Scientist: What are we starting from, and what is it meant to bind?

Colleague: The target is a DUF3263 domain-containing protein from Williamsia, possibly just one domain of it. The binder is a nanobody. Positions are counted straight along each chain, not by an antibody numbering scheme.

Target sequence: MYASTRIQQHIARWTPDRYDTAMIEFALQWQYFGGGDAAEIFETFGLPERHYFQRLLGWMSADGVPGVDDDARCRITEVCHRRLAA

Starting binder sequence: QVQLVESGGGVVQTGDSLMLSCTVSGHTSNINSMGWFRQTPRKQREFVAAIKVEFDTLIYGNSVKGRFTVSRDNAKNMVYLRMNSLKPEDTAVYFCAVNLRVGVSMLRPENYNYWGQGTQVTVSS

Here is the predicted structure of the unmutated complex.
């Protein structure tokens, strides 16, 4: 019996960046379509759209976001500004 | 493995209140959301309510918004559904469920990894 199965699964499944990674992946998926519906963002991440785009903009303002090239970074940044201005 | 056990179902009258409880045990460290669904014999499972663990965000189905409240007790690994102003249309088997996946809709039953056995709620006119 895996005496530590519960503990090992707990440790192996927790990572501080998995939620952030999912939000960035969502942003990449919707970058050409206005950034995604407010309803879908709330249903998926539990965030009002303003909070989601504020977090996303914060990451796009930093140097070197893994998986995001310069073109995508610029495009996502523009989407964030649009959604936050509305 | 996560195990879920519902309790608190029963027969009540229109307008009554009822509280369902769900005990969540096992490997609970990666739970992303905890929710309630309900089902009648001829229909697909309907989303009722959920809690997004990361932000404690509460989400409700349109048919129950304003009448039902979902909550949890982290220390006891319990999830609750308080149902007020019950109607005959609320008659169903209610299921507690947990979702371990990030980046998927909390409203869809296919995104939930573990399910309780269900508890019957019957609302008489």
């Amino acid at each position: 019996m895996y005496a530590s199965t519960r503990i090992q699964q707990h440790i192996a499944r927790w990572t501080p960046d998995r939620y952030d990674t999912a939000m960035i992946e969502f942003a990449l998926q919707w970058q050409y379509f206005g950034g995604g519906d407010a309803a879908e963002i709330f249903e998926t991440f539990g965030l009002p759209e303003r909070h989601y785009f504020q977090r996303l903009l914060g990451w796009m303002s930093a140097d070197g976001v893994p998986g995001v090239d310069d073109d995508a970074r610029c495009r996502i940044t523009e989407v964030c500004h649009r959604r936050l201005a509305a | 493995q996560v195990q879920l056990v519902e309790s608190g179902g029963g027969v009540v009258q229109t307008g009554d209140s009822l509280m369902l409880s769900c005990t969540v045990s096992g490997h609970t460290s990666n739970i992303n959301s905890m929710g309630w669904f309900r089902q009648t014999p001829r229909k697909q499972r309907e989303f009722v309510a959920a809690i997004k663990v990361e932000f404690d965000t509460l989400i409700y189905g349109n048919s129950v918004k304003g009448r039902f409240t979902v909550s949890r007790d982290n220390a006891k690994n319990m999830v609750y559904l308080r149902m007020n102003s019950l109607k005959p249309e609320d008659t169903a088997v209610y299921f507690c469920a947990v979702n371990l996946r990030v980046g998927v809709s909390m409203l869809r039953p296919e995104n939930y990894n573990y399910w309780g056995q269900g508890t019957q709620v019957t609302v008489s006119s």

Scientist: How does the starting design sit?

Colleague: Its second and third loops do most of the work. In CDR2, the binder's K52, E54, F55, T57 and I59 cover a patch built from the target's Y19, F42, F45, G46, L47 and R55. In CDR3, V102 rests on the target's R18, Y19 and A22, while M106 and L107 meet the target's E43. CDR1 adds a backbone hydrogen bond from N30 to the target's R18. Everything here, the structures and the effects on binding alike, is a reasonable guess from a prediction model, not a laboratory measurement.

Scientist: Give me a call on T57I: keep, cut, or indifferent? T57 is in CDR2, against the target's F42 and G46, and its side chain hydrogen-bonds to the backbone of G46.

Colleague: Cut; predicted binding worsens, and the starting design remains the best design so far. The model can't settle on a placement for this variant, so there are no new contacts to trust. A likely reason is that isoleucine has no hydroxyl and can't replace the hydrogen bond to the target's G46.

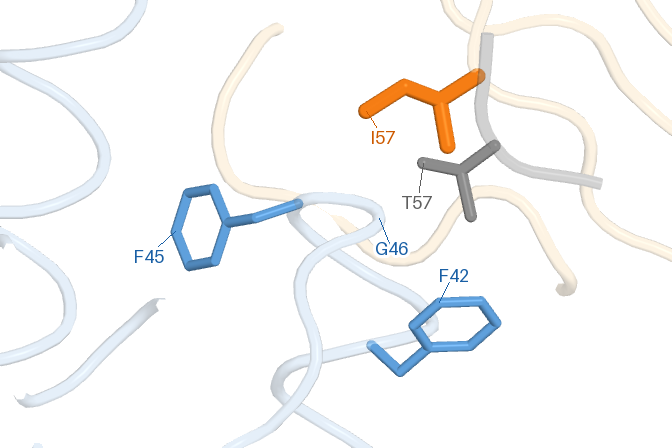
Close-up of T57I with the target's F42, F45 and G46; the old side chain is gray, the new one orange and the target's residues blue. Throughout, dashed lines are the polar contacts of just the one model drawn; some don't hold up in repeat predictions, and the text doesn't count them.

Scientist: What would you expect from S105N? S105 is in CDR3 and only grazes the target's E43 and T44.

Colleague: Expect stronger binding, probably; this variant becomes the best design so far. N105 is modelled hydrogen-bonding to the target's E40 and E43 and lying against E43, and the neighbouring M106 now packs against E43 too. Asparagine's longer, polar, uncharged side chain plausibly suits this acidic stretch.

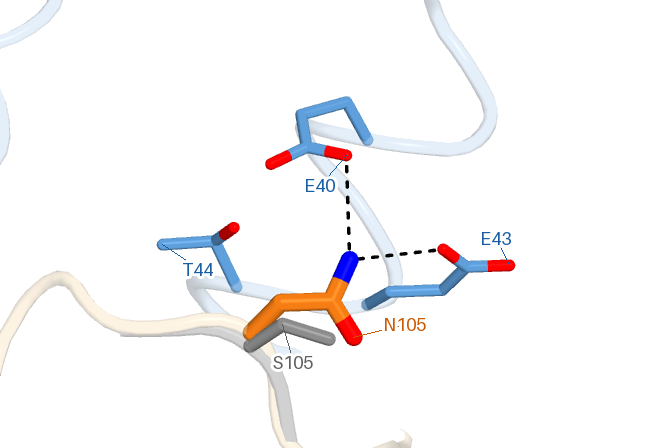
Close-up of S105N with the target's E40, E43 and T44.

Scientist: Could N30W boost the binder's affinity for the target? N30 is in CDR1, and its side chain has little contact with the target's R18; the hydrogen bond there comes from the binder's backbone.

Colleague: No, it likely reduces binding, and by a large margin. The best design so far still carries N30. The model finds no reliable placement for the tryptophan variant, and the old contacts don't explain why the loss should be so big.

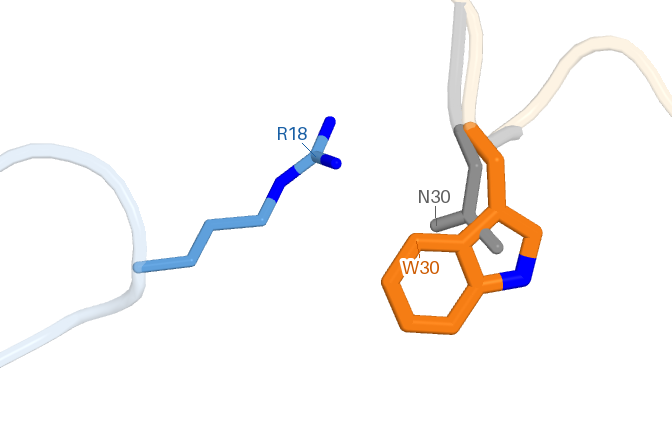
Close-up of N30W, laid onto the earlier design's pose, with the target's R18.

Scientist: Does combining N30W, T57S and L58Y reduce how well the binder holds on? T57 has the contacts we discussed, and L58, also in CDR2, just reaches the target's F42.

Colleague: No, the predicted hold is about the same, so the best design so far doesn't change. W30 keeps the backbone hydrogen bond to the target's R18. S57 keeps the hydrogen bond to the backbone of G46 but loses the contact with F42, and Y58 adds little. Elsewhere, the binder's F55 reaches the target's M23 and I59 reaches E43. Serine retains the hydroxyl, which may be why the G46 bond survives. The trio also shows that W30 can be placed with confidence in some company.

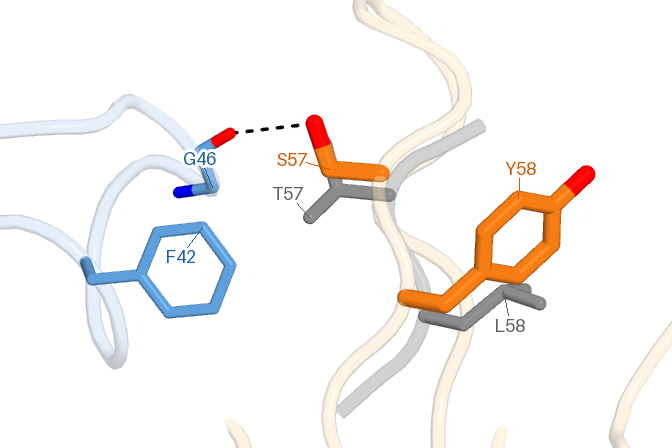
Close-up of T57S and L58Y with the target's F42 and G46.

Scientist: Help me understand what N32R, T57Y and I59P do together to recognition. N32, in CDR1, lightly touches the target's Y19; T57 holds F42 and G46; I59, in CDR2, packs on F42.

Colleague: Predicted recognition suffers badly, and the best design so far stands. No trustworthy placement comes out, so the new side chains can't be assigned contacts. Three mutations arrive at once and nothing here separates them. Proline's rigidity and tyrosine's bulk are both possible culprits, but that is only an inference.

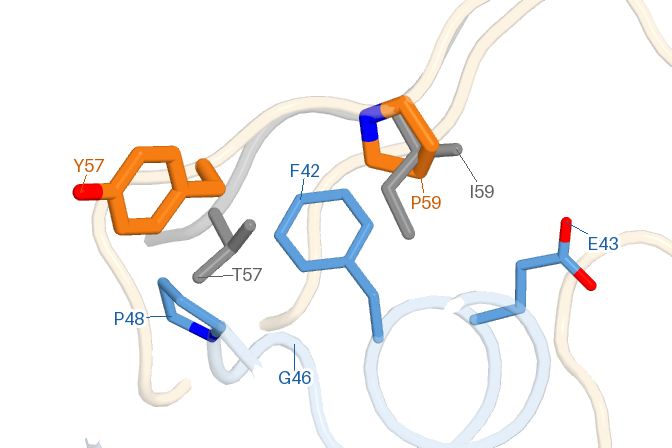
Close-up of T57Y and I59P, laid onto the earlier design's pose, with the target's F42, E43, G46 and P48.

Scientist: Now N32L alone: keep, cut, or indifferent? The old asparagine has only that light touch on the target's Y19.

Colleague: Cut; predicted binding worsens greatly, and N32 stays in the best design so far. Again the model has no placement it trusts. Such a slight contact doesn't account for so large a drop, so I'd leave the cause open.

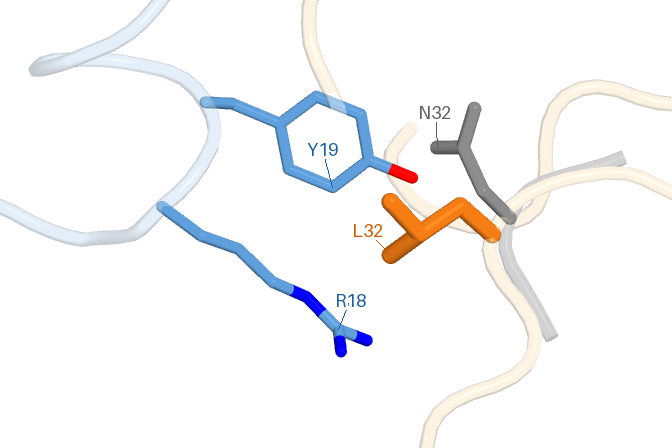
Close-up of N32L with the target's R18 and Y19.

Scientist: What would you expect if N32Q, E54I and V102W were applied together? E54, in CDR2, lies against the target's Y19 but near the like-charged D17. V102, in CDR3, packs on R18, Y19 and A22.

Colleague: Expect weaker binding, likely; the best design so far is kept. The whole binder shifts in the model. W102 now meets the target's W14 and F45 and hydrogen-bonds to D20, I54 just reaches H10, and Q32 has no lasting contact. In exchange, K52 loses its packing on F45 and G46, and the backbone bond from L100 to R18 disappears. The bulk of tryptophan may force the shift, but the trio can't prove it.

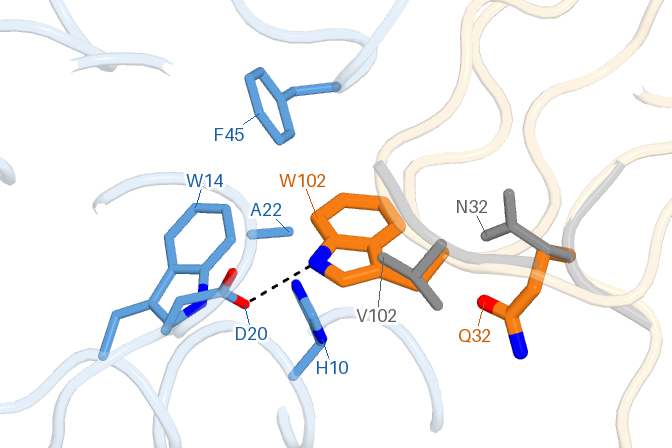
Close-up of V102W and N32Q, with the old binder laid onto the new pose and the target's H10, W14, D20, A22 and F45.

Scientist: Could K52N boost the binder's affinity? K52, in CDR2, packs on the target's Y19, F45 and G46 and hydrogen-bonds to the backbone of T44.

Colleague: Yes, it likely boosts binding, and by a large margin. This variant becomes the best design so far, carrying N52 along with N105. Oddly, N52 touches less: only the target's G46 remains. The contacts don't explain the gain; they only suggest that lysine's long, charged side chain isn't needed here.

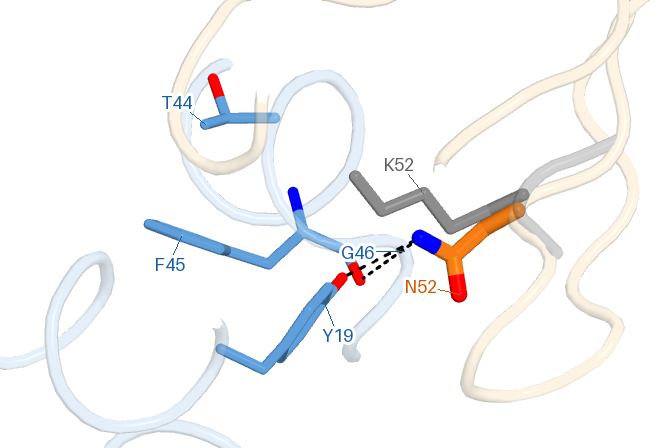
Close-up of K52N with the target's Y19, T44, F45 and G46.

Scientist: Does F55I reduce how well the binder holds on? F55, in CDR2, now packs on the target's L47 and R55.

Colleague: Yes, the predicted hold is much reduced, so F55 stays in the best design so far. I55 touches the target's G46 and L47 but no longer R55. Contacts also vanish elsewhere: N30's backbone bond to R18, N52 on G46, and M106 on E43. Isoleucine is greasy too, but it lacks the broad aromatic ring, which probably matters here.

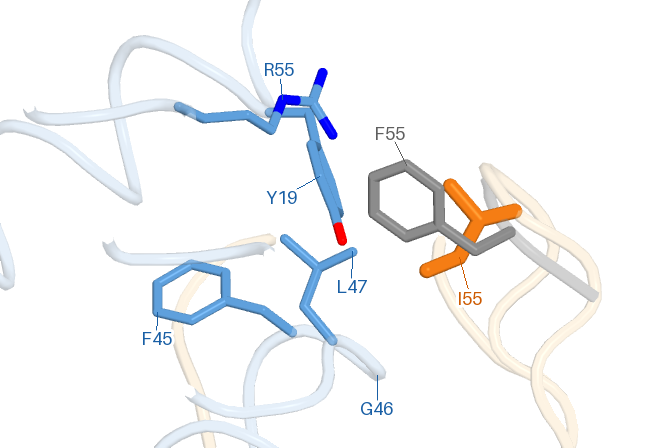
Close-up of F55I with the target's Y19, F45, G46, L47 and R55.

Scientist: What is the effect of L107H on recognition? L107, in CDR3, packs on the target's E43.

Colleague: Predicted recognition suffers, and the best design so far keeps L107. H107 still lies against the target's E43, but N52 loses G46 and M106 loses E43. Histidine is more polar than leucine, which may make it a poorer packing partner, though its own contact looks unchanged.

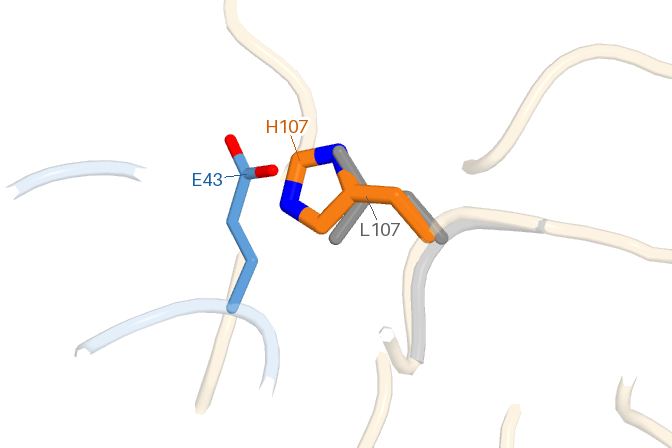
Close-up of L107H with the target's E43.

Scientist: Give me a call on N105S, which restores the original residue: keep, cut, or indifferent? N105 hydrogen-bonds to the target's E40 and E43 and packs on E43.

Colleague: Cut; predicted binding worsens, so N105 remains in the best design so far. S105 merely skims the target's E43 and T44, and the salt bridge between the binder's R108 and the target's E40 goes as well. Serine is probably too short to replace asparagine's hydrogen bonds.

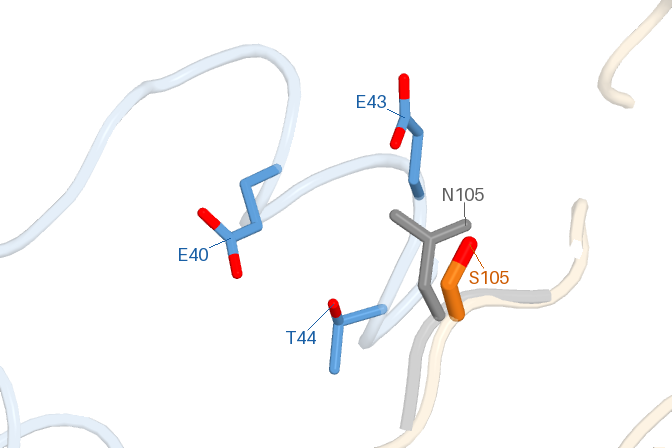
Close-up of N105S with the target's E40, E43 and T44.

Scientist: What would you expect from F55V, R101L and V102W together? F55 packs on the target's L47 and R55, V102 on R18, Y19 and A22, and R101, in CDR3, has no lasting contact.

Colleague: Expect weaker binding, likely; the best design so far is unchanged. V55 meets the target's Y19, G46 and L47 but not R55, W102 keeps R18 and Y19 but not A22, and L101 still touches nothing steadily. The backbone bonds from N30 and L100 to R18 are lost, as is N52's contact with G46. Losing the aromatic ring at 55 could contribute, but the mutations can't be untangled.

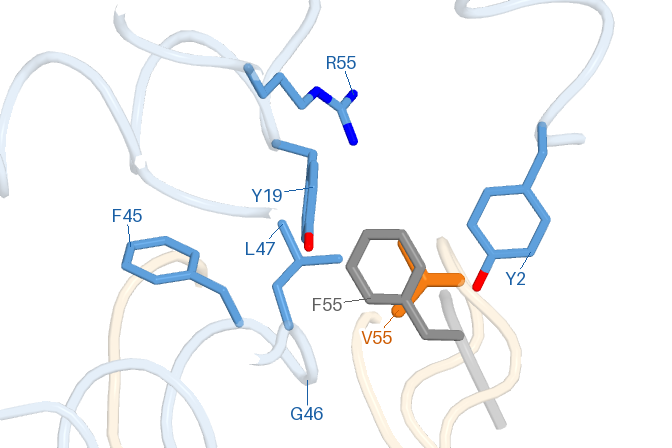
Close-up of F55V with the target's Y2, Y19, F45, G46, L47 and R55.

Scientist: Could N32V, N52M and T57S together boost affinity? N32 lightly touches the target's R18 and Y19, N52 packs on G46, and T57 packs on F42 and G46 with its hydrogen bond to the G46 backbone.

Colleague: Yes, they likely boost binding, and the trio becomes the best design so far. M52 packs on the target's Y19 and F45, S57 keeps the bond to G46 while giving up F42, and V32 touches about as little as N32 did. M106 moves from E43 to T44. Methionine's greasy, flexible side chain seems a natural match for two aromatic rings, but the credit belongs to the trio.

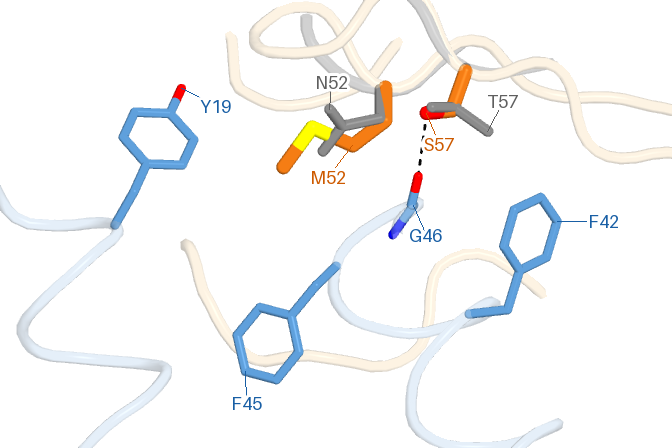
Close-up of N52M and T57S with the target's Y19, F42, F45 and G46.

Scientist: Does I59F reduce how well the binder holds on? I59, in CDR2, packs on the target's F42.

Colleague: Yes, the predicted hold drops sharply, and I59 stays in the best design so far. The model can't place this variant with confidence. Phenylalanine is greasy as well, so its larger size is the likelier problem.

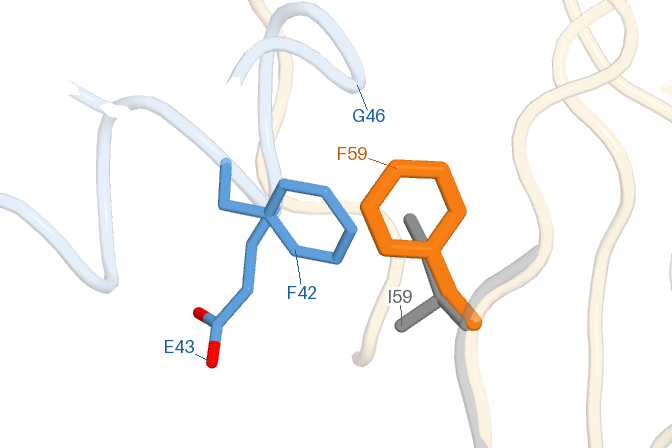
Close-up of I59F, laid onto the earlier design's pose, with the target's F42, E43 and G46.

Scientist: And the effect of N105D on recognition? N105 still hydrogen-bonds to the target's E40 and E43.

Colleague: Predicted recognition suffers badly, so the best design so far keeps N105. No dependable placement emerges. Aspartate is nearly the same size but negatively charged, and it would probably be repelled by those two glutamates.

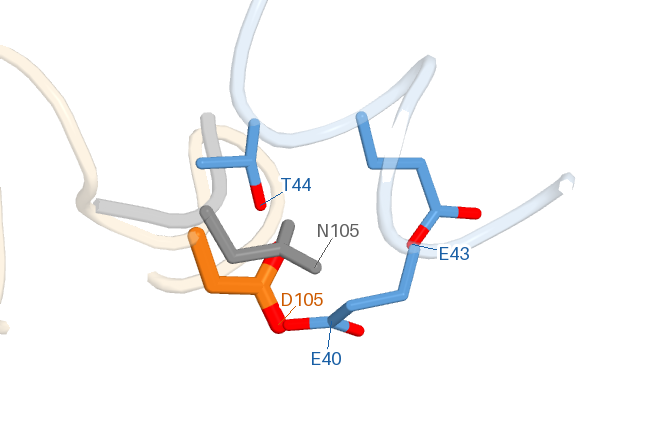
Close-up of N105D, laid onto the earlier design's pose, with the target's E40, E43 and T44.

Scientist: S57I: keep, cut, or indifferent? S57 packs on the target's G46 and hydrogen-bonds to its backbone.

Colleague: Cut; predicted binding worsens greatly, and S57 stays. The model loses its confident placement. As with T57I, the missing hydroxyl is the likely reason.

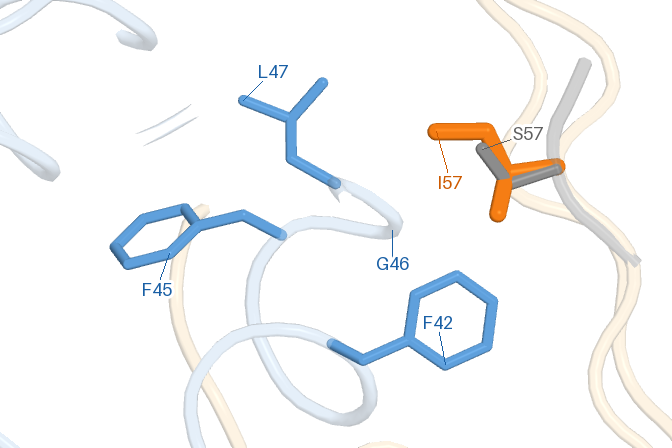
Close-up of S57I, laid onto the earlier design's pose, with the target's F42, F45, G46 and L47.

Scientist: So which design comes out on top?

Colleague: The one with N32V, K52M, T57S and S105N relative to the start. It is predicted to bind far better than the starting design, in a confidently modelled pose.

Final binder sequence: QVQLVESGGGVVQTGDSLMLSCTVSGHTSNIVSMGWFRQTPRKQREFVAAIMVEFDSLIYGNSVKGRFTVSRDNAKNMVYLRMNSLKPEDTAVYFCAVNLRVGVNMLRPENYNYWGQGTQVTVSS

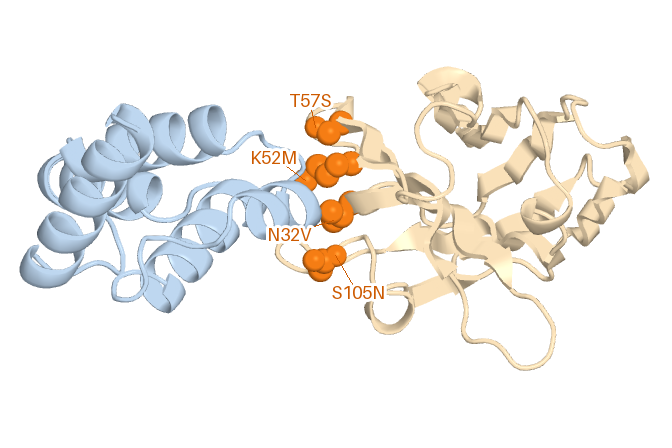
The whole final complex, with the target in pale blue, the binder in pale orange and the side chains that differ from the start as orange spheres.

Scientist: What does this target want from a binder?

Colleague: The predictions favor these choices:

At 57, a small side chain with a hydroxyl, serine or threonine, to bond to the backbone of the target's G46. Isoleucine fails there twice.

At 55, phenylalanine over the target's L47 and R55. Isoleucine alone does much worse, and valine appears only in a losing trio.

At 59, isoleucine against the target's F42. Phenylalanine does much worse, and proline was tried only in a failing combination.

At 105, asparagine, which is neutral and able to hydrogen-bond to the target's E40 and E43. Serine is weaker, and a negative charge is worse still. The binder's R108 adds a salt bridge to E40, though no variant tests it.

At 107, leucine rather than histidine.

At 52, avoid lysine. Asparagine alone is a large gain, and methionine belongs to a trio that improves further by packing on the target's Y19 and F45.

Positions 30 and 32 call for caution. Tryptophan at 30 does badly alone but is tolerated in one trio; leucine at 32 does badly, while valine sits in the winning trio. At 102, valine is the safer choice, since tryptophan appears only in two losing trios, where its own effect stays unproven.